User: How does a binder grip a surface where acidic side chains sit among aromatic and aliphatic ones? That is the problem at this site on a DUF1828 domain-containing protein from Weeksellaceae, and the binder is a nanobody.

Target sequence: MKNILKPFTSIGEFRLNSLISDYSNIFNLIEDEYDNITNWTTYYVEGQDIILFVENKFIVSIKCKELCIYNNINLIKSSTDIFKTMNLNVQFDEEVYIDDFEIQKVYNVDSLGLQCWTNVNNIIVSIII

Starting nanobody: QVQLVESGGGLVQPGGSLRLSCAASGIDISVASVGWYRQAPGKQRELVARSYIDGRTEYADSVKGRFTISRDNDKSTVYLQMNSLKPEDTAVYYCNIRLYHGGGHPIRRSWGQGTQVTVSS

The two are predicted to dock like this:
Amino acid sequence: MKNILKPFTSIGEFRLNSLISDYSNIFNLIEDEYDNITNWTTYYVEGQDIILFVENKFIVSIKCKELCIYNNINLIKSSTDIFKTMNLNVQFDEEVYIDDFEIQKVYNVDSLGLQCWTNVNNIIVSIII
Amino acid sequence: QVQLVESGGGLVQPGGSLRLSCAASGIDISVASVGWYRQAPGKQRELVARSYIDGRTEYADSVKGRFTISRDNDKSTVYLQMNSLKPEDTAVYYCNIRLYHGGGHPIRRSWGQGTQVTVSS
Repeated sequence: MKNILKPFTSIGEFRLNSLISDYSNIFNLIEDEYDNITNWTTYYVEGQDIILFVENKFIVSIKCKELCIYNNINLIKSSTDIFKTMNLNVQFDEEVYIDDFEIQKVYNVDSLGLQCWTNVNNIIVSIII
Repeated sequence: QVQLVESGGGLVQPGGSLRLSCAASGIDISVASVGWYRQAPGKQRELVARSYIDGRTEYADSVKGRFTISRDNDKSTVYLQMNSLKPEDTAVYYCNIRLYHGGGHPIRRSWGQGTQVTVSS
């Protein structure tokens, strides 16, 4: 299935601000522990490249790591320079540690309402709305 | 649910001062990076000041030495003291909060609705 990014709205079939229960009869959802820092509960969609973040039963953020289509281009594994070719501003936010050995960089593309996480060479490894 | 409500904006003469406040609810700002952004008419929103969890602060070059970000975690409030105001500081000022759990989870960003600051002689 294509993970088409619709800014501020959805990735693929998963919509921001929809009830997580709308998806439980269609997809096998795997619930992770509640995060008391963000107040979010994480749901993995088994067999799919989608991670859902939920607050008070509503989807508030959606992450994909392998396929995210915008303007017929897969953003994953593209350089952040792809946004400049689209005449979009990309703002560096910070470096973050994923684990003991992996550093990623976070960029914001506010006109699309997304976070862009990259490796140290600015190659996109995940997209989040 | 997270809510950020800015206050303290207004009309001020050049050289004057204003203190902006941002009341946060539904979130523990002691574990958050907090900041102020501004957007002037016809311009993109830009960072003004940020206060990191570890106590570091960051300022736009155009406001260094004039503006001071601070916070009171117990009152869940973020402040921006703006001194020596210039006409170029005229903008809508937005409070912003950023939360990061770690482990590759998204940074949660929350925005207020903004407060107008106008510096005019």

Advisor: Burying the greasy groups generally helps, but burying a charge without a partner is costly. All structures and binding effects here are model predictions, not experimental findings. Numbering runs sequentially along each chain, without an antibody scheme, and every mutation is in the binder.

User: Up, down or flat: how does L99I+Y100E+H101Y, in CDR3, affect binding?

Advisor: Down, by prediction. Neither this variant nor the starting design has a reliably modelled placement on the target, so contacts cannot explain the drop or pin it on one mutation. The starting design stays.

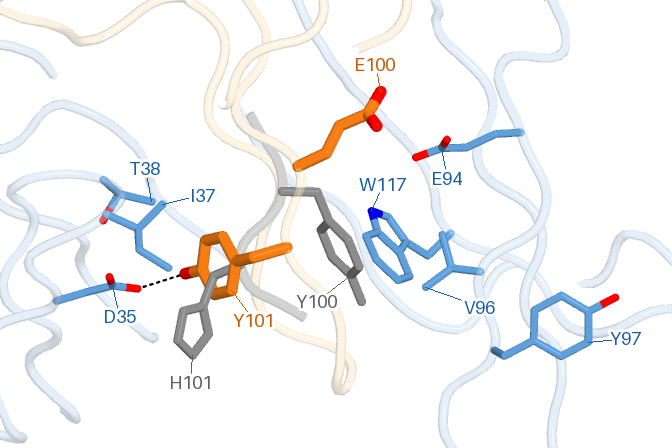
Binder mutations Y100E and H101Y with target D35, T38, E94 and W117; in close-ups, old side chains are gray, new ones orange and target residues blue. Only one of the repeated predictions is pictured each time, with dashes for its possible hydrogen bonds; the text counts only contacts that most of the models share.

User: Suppose someone swaps in R109K, also in CDR3. Is that an upgrade?

Advisor: No, a predicted downgrade. Lysine keeps the positive charge while giving up arginine's broad hydrogen-bonding head, but the placement remains too uncertain to say whether that matters. R109 stays.

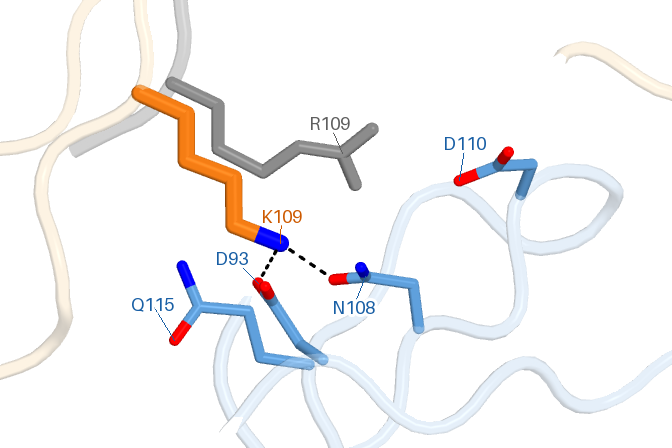
Binder R109K with target D93, N108, D110 and Q115.

User: Would R108K, next door, tighten or loosen the grip?

Advisor: Tighten it, in the model, and this becomes the best design so far. A well-defined complex now appears. Binder K108 forms a salt bridge with target E55, hydrogen-bonds to the backbone of T38, and rests against T38 and W40. A long chain with a positive tip plausibly suits an aromatic ring beside an acid. Arginine fits that description too, so these contacts don't explain lysine's advantage.

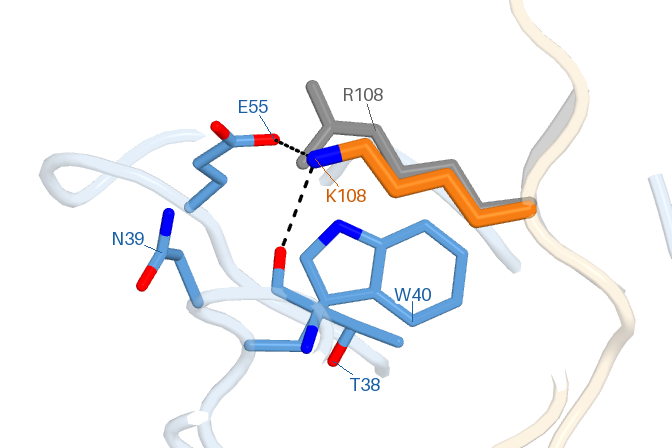
Binder R108K with target T38, W40 and E55.

User: Help me understand the effect of P106Y on how well the binder recognises the target.

Advisor: Predicted recognition suffers badly. Binder P106, in CDR3, nestles against target W40, F53 and I128, whereas the tyrosine variant has no dependable placement. The large ring may simply not fit that hydrophobic patch. Proline stays.

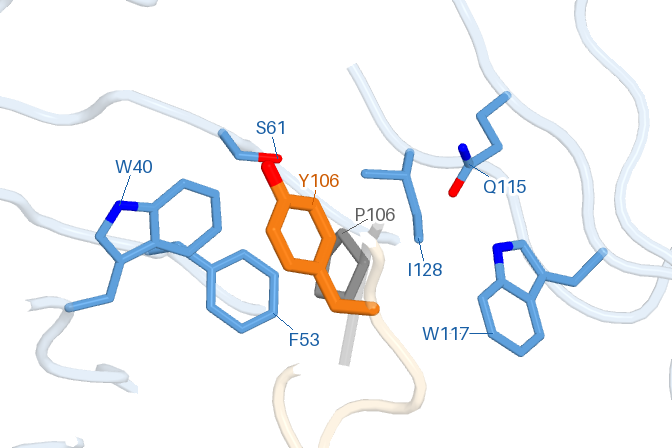
Binder P106Y with target W40, F53 and I128.

User: Should P106V go into the affinity-maturation round?

Advisor: Yes; it is predicted to boost binding greatly, and it joins the best design so far. Valine meets the same target residues as proline, W40, F53 and I128, perhaps fitting them better or freeing the loop's backbone. Nearby, binder H101 gains a hydrogen bond to target T38 and contact with T38 and W40, while binder I107 leaves target E94 and binder K108 stops leaning on T38.

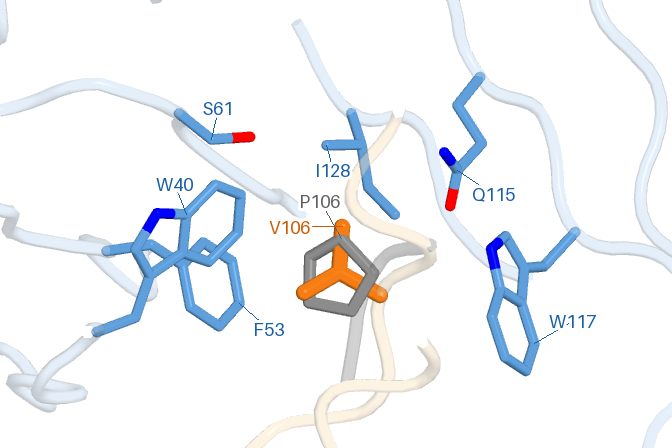
Binder P106V with target W40, F53 and I128.

User: Up, down or flat for R98K, in CDR3?

Advisor: Up, in the prediction, so it is carried forward. Lysine keeps arginine's salt bridges to target D93 and E94, though it lies less closely against D93. Binder Y100 moves from target V96 and W117 to hydrogen-bond with E94, binder I107 regains E94, and the backbone of binder G103 loses a hydrogen bond to target T42. Positive charge seems suited to this acidic pair, but these trades don't clearly explain the gain.

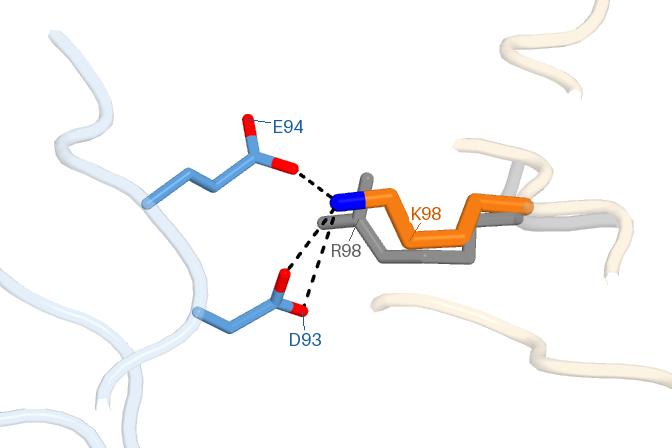
Binder R98K with target D93 and E94.

User: Suppose V106F goes in. Would that be an upgrade?

Advisor: No, a large predicted downgrade. Phenylalanine still reaches target W40 and I128 but loses valine's contact with F53, and binder R50 loses its salt bridge and hydrogen bond to target D93. Together with the tyrosine result, this suggests that an aromatic ring is too bulky here and shifts the binder. Valine stays.

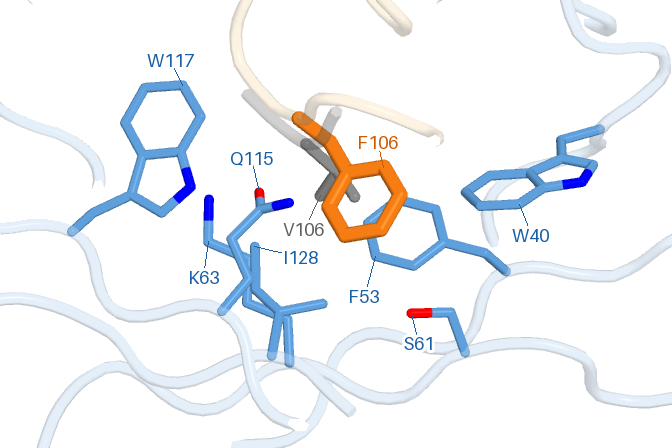
Binder V106F with target W40, F53 and I128.

User: Would V106I tighten or loosen the grip?

Advisor: Loosen it, according to the model, so valine stays again. Isoleucine touches target W40, F53 and I128 just as valine does, so the contacts alone give no reason. The space may be snug enough that even an extra carbon crowds it.

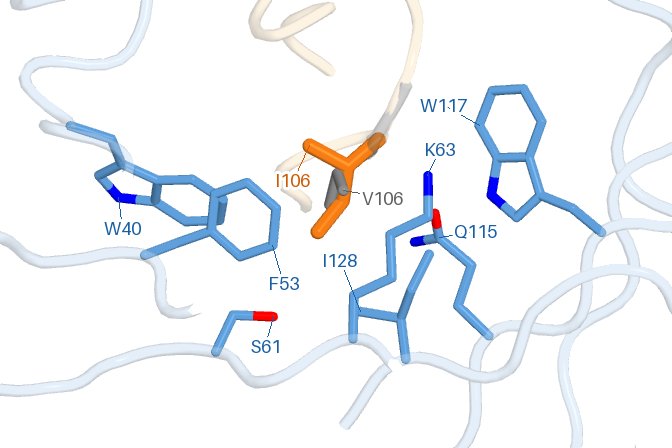
Binder V106I with target W40, F53 and I128.

User: What does L99Q, in CDR3, do to recognition?

Advisor: Predicted recognition looks essentially the same. Leucine lies against target I37 and T38; glutamine keeps the T38 contact and hydrogen-bonds to the backbone of I37. Binder R50 also loses its bonds to target D93. This loop of the target apparently accepts either a greasy or a polar neighbour. With no gain, L99 stays.

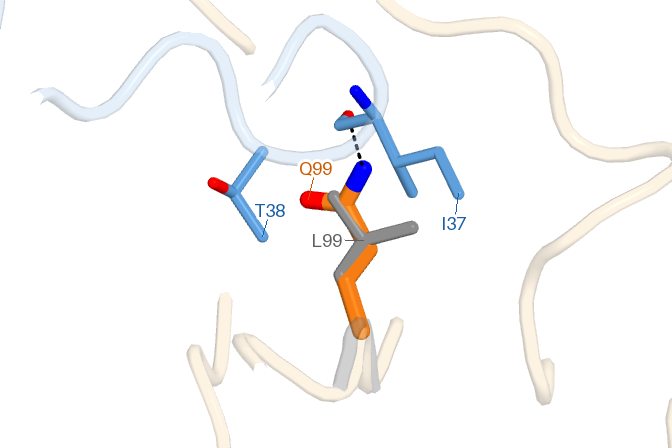
Binder L99Q with target I37 and T38.

User: Should R50L, in CDR2, go into affinity maturation?

Advisor: No; it is predicted to undermine binding, and R50 stays. Arginine forms a salt bridge with target D93 and hydrogen-bonds to its backbone, while leucine only grazes D93 and E94. In the binder's framework, Y37 gains a hydrogen bond to target D93 and Q44 loses one to target N89. Leucine is probably a poor neighbour for these acids, though L99Q loses the same R50 bonds at no evident cost, so their loss may not be the whole reason.

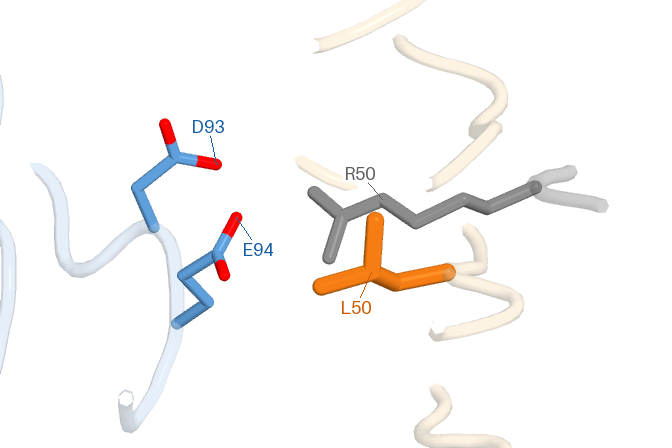
Binder R50L with target D93 and E94.

User: Up, down or flat for G103I+G104K+I107F, all in CDR3?

Advisor: Up, as modelled, and all three enter the best design so far. Binder I103 makes no lasting contact, giving up glycine's backbone hydrogen bond to target Y44. Binder K104 keeps the backbone bond to target K63 and adds a salt bridge to D32, a hydrogen bond to Y44, and contact with T42 and F53. Binder F107 retains isoleucine's contacts with target E94, V106 and W117 and its backbone bond to Q115, and also reaches V96.

Elsewhere, binder Y100 returns from target E94 to V96 and W117, binder K98 settles against target D93, and binder H101 loses a hydrogen bond to target D35. The added charge pairing and hydrophobic coverage could both help, but no single mutation can be credited.

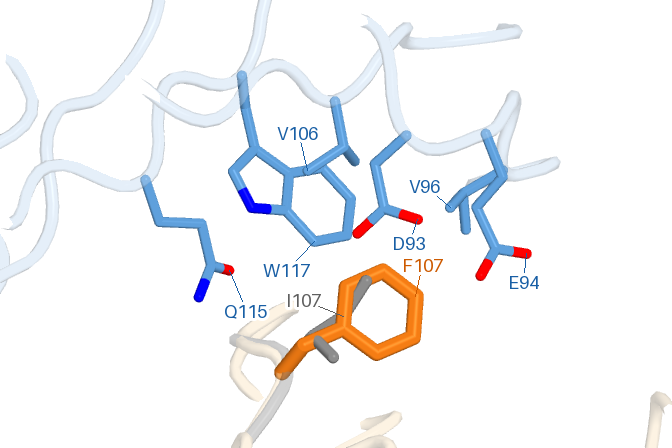
Binder I107F with target E94, V96, V106, Q115 and W117.

User: Suppose someone swaps in K108Y. An upgrade?

Advisor: No, a steep predicted downgrade. Lysine engages target T38, W40 and E55, but with tyrosine the model finds no convincing arrangement of the complex. Lost charge, added bulk or both could be responsible. K108 stays.

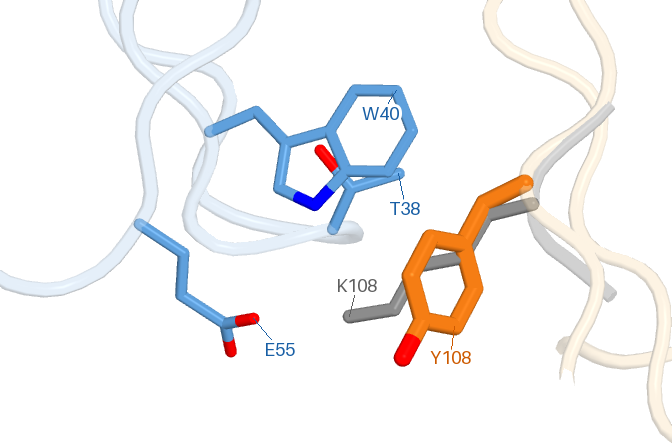
Binder K108Y with target T38, W40 and E55.

User: Would K108R tighten or loosen the grip?

Advisor: Neither, the prediction suggests. Arginine keeps the salt bridge to target E55, the hydrogen bond to T38's backbone and the contact with W40. It no longer leans on T38, while binder K104 gains contact with target Y44. Either positive residue seems to serve in this background, so lysine's earlier advantage may depend on the surrounding loop. Lysine stays.

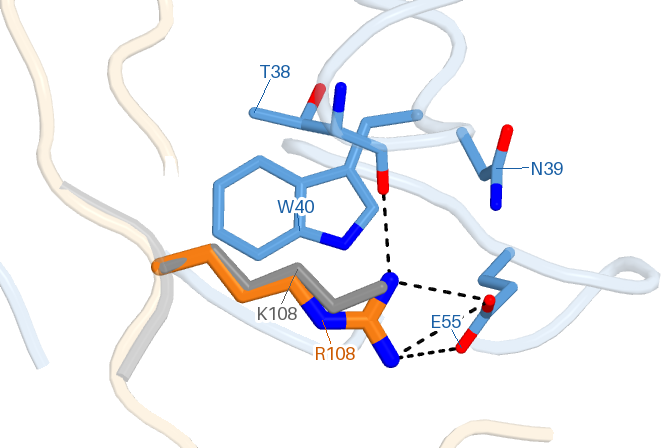
Binder K108R with target T38, W40 and E55.

User: How does K108L affect recognition?

Advisor: Predicted recognition suffers severely, and the binder's placement becomes uncertain. Leucine could in principle lie against target W40, but it cannot replace lysine's bonds to E55 and T38. This suggests tyrosine's bulk is not the only problem. K108 is kept.

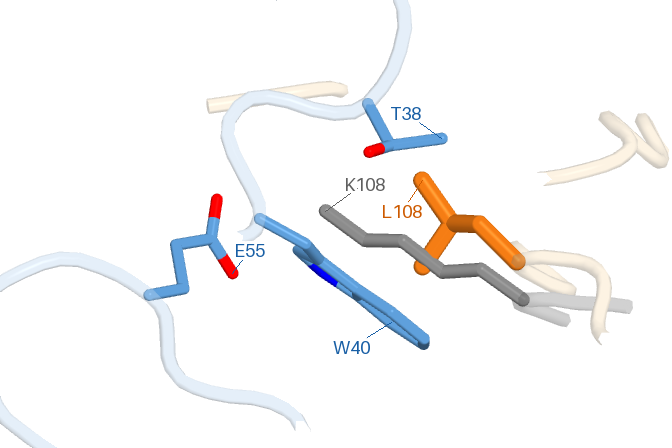
Binder K108L with target T38, W40 and E55.

User: Should G26N+Y100R+F107L go into affinity maturation?

Advisor: No; the set is predicted to undermine binding heavily and is dropped. In CDR1, binder G26 just brushes target N39, and asparagine finds no steady partner. Binder R100 gains a salt bridge to target E94 and keeps V96, but loses tyrosine's contact with W117. Binder L107 loses target V96, keeps phenylalanine's other contacts and now also rests against Q115. Thinner aromatic coverage of V96 and W117 is a plausible cause, though the mutations' effects cannot be separated.

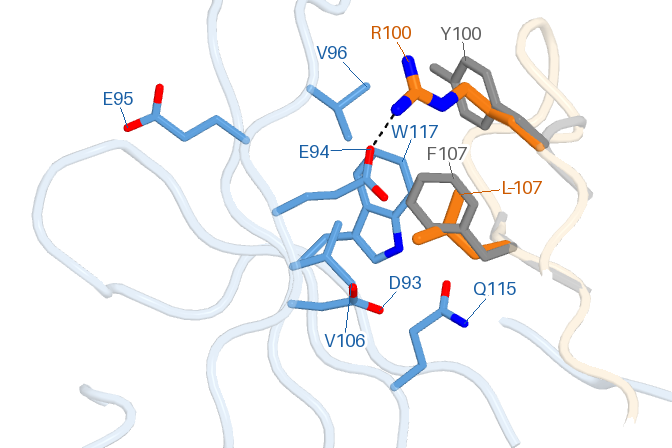
Binder Y100R and F107L with target E94, V96, Q115 and W117.

User: Up, down or flat for K108M?

Advisor: Far down, by prediction, so lysine stays. Methionine lies against target T38 and W40 as lysine does, but lacks the salt bridge to E55 and the hydrogen bond to T38's backbone. Binder K98 also loses some contact with target D93. Since methionine roughly mimics lysine's shape, the charged, hydrogen-bonding tip is probably what matters.

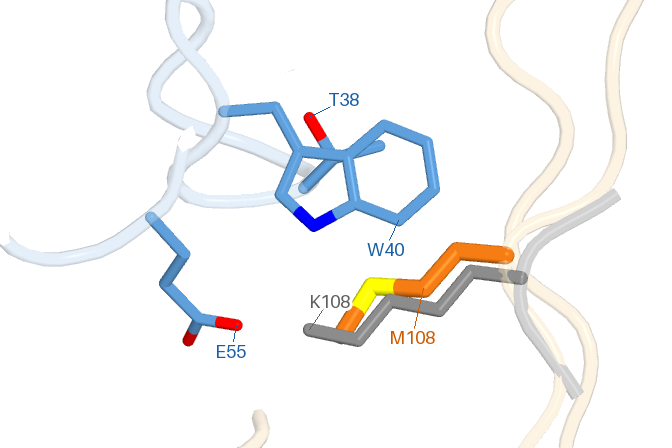
Binder K108M with target T38, W40 and E55.

User: Which design comes out best overall?

Advisor: The one carrying R98K+G103I+G104K+P106V+I107F+R108K. It is predicted to bind far better than the starting nanobody, with a confidently modelled interface.

Final sequence: QVQLVESGGGLVQPGGSLRLSCAASGIDISVASVGWYRQAPGKQRELVARSYIDGRTEYADSVKGRFTISRDNDKSTVYLQMNSLKPEDTAVYYCNIKLYHGIKHVFKRSWGQGTQVTVSS

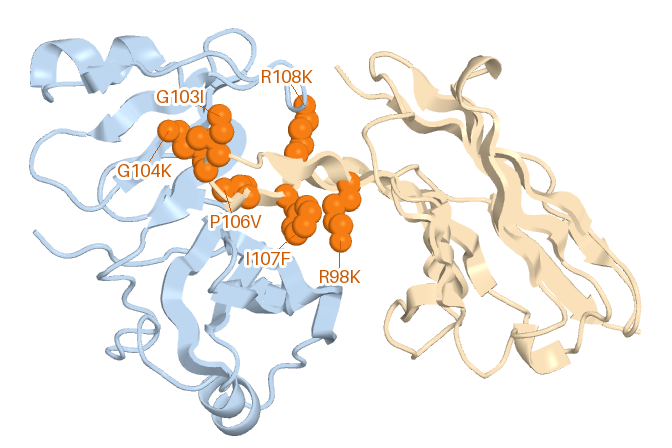
The final complex, with the target pale blue, the binder pale orange and side chains that differ from the start as orange spheres.

User: So what does this target want from a binder?

Advisor: The predictions favor a CDR3 that covers the hydrophobic strand surface and pairs positive charges with the surrounding acids. The clearest preferences are at binder 106, where compact valine suits target W40, F53 and I128, and binder 108, where lysine or arginine reaches target E55 and T38.

They also favor binder K98 at target D93 and E94, and binder R50 at D93. Binder K104 near target D32 and the aromatic Y100 and F107 over target V96 and W117 look useful, but are only changed in combinations. Binder 99 tolerates leucine or glutamine. The modelled interface also includes binder H101 at target D35 and T38, binder H105 at target K63, I98 and W117, binder R109 at target N108 and D110, and framework Q44 and R45 at target N89 and Q91.

The predictions argue against anything larger than valine at binder 106, especially aromatic rings, against uncharged residues at binder 108, and against leucine at binder 50.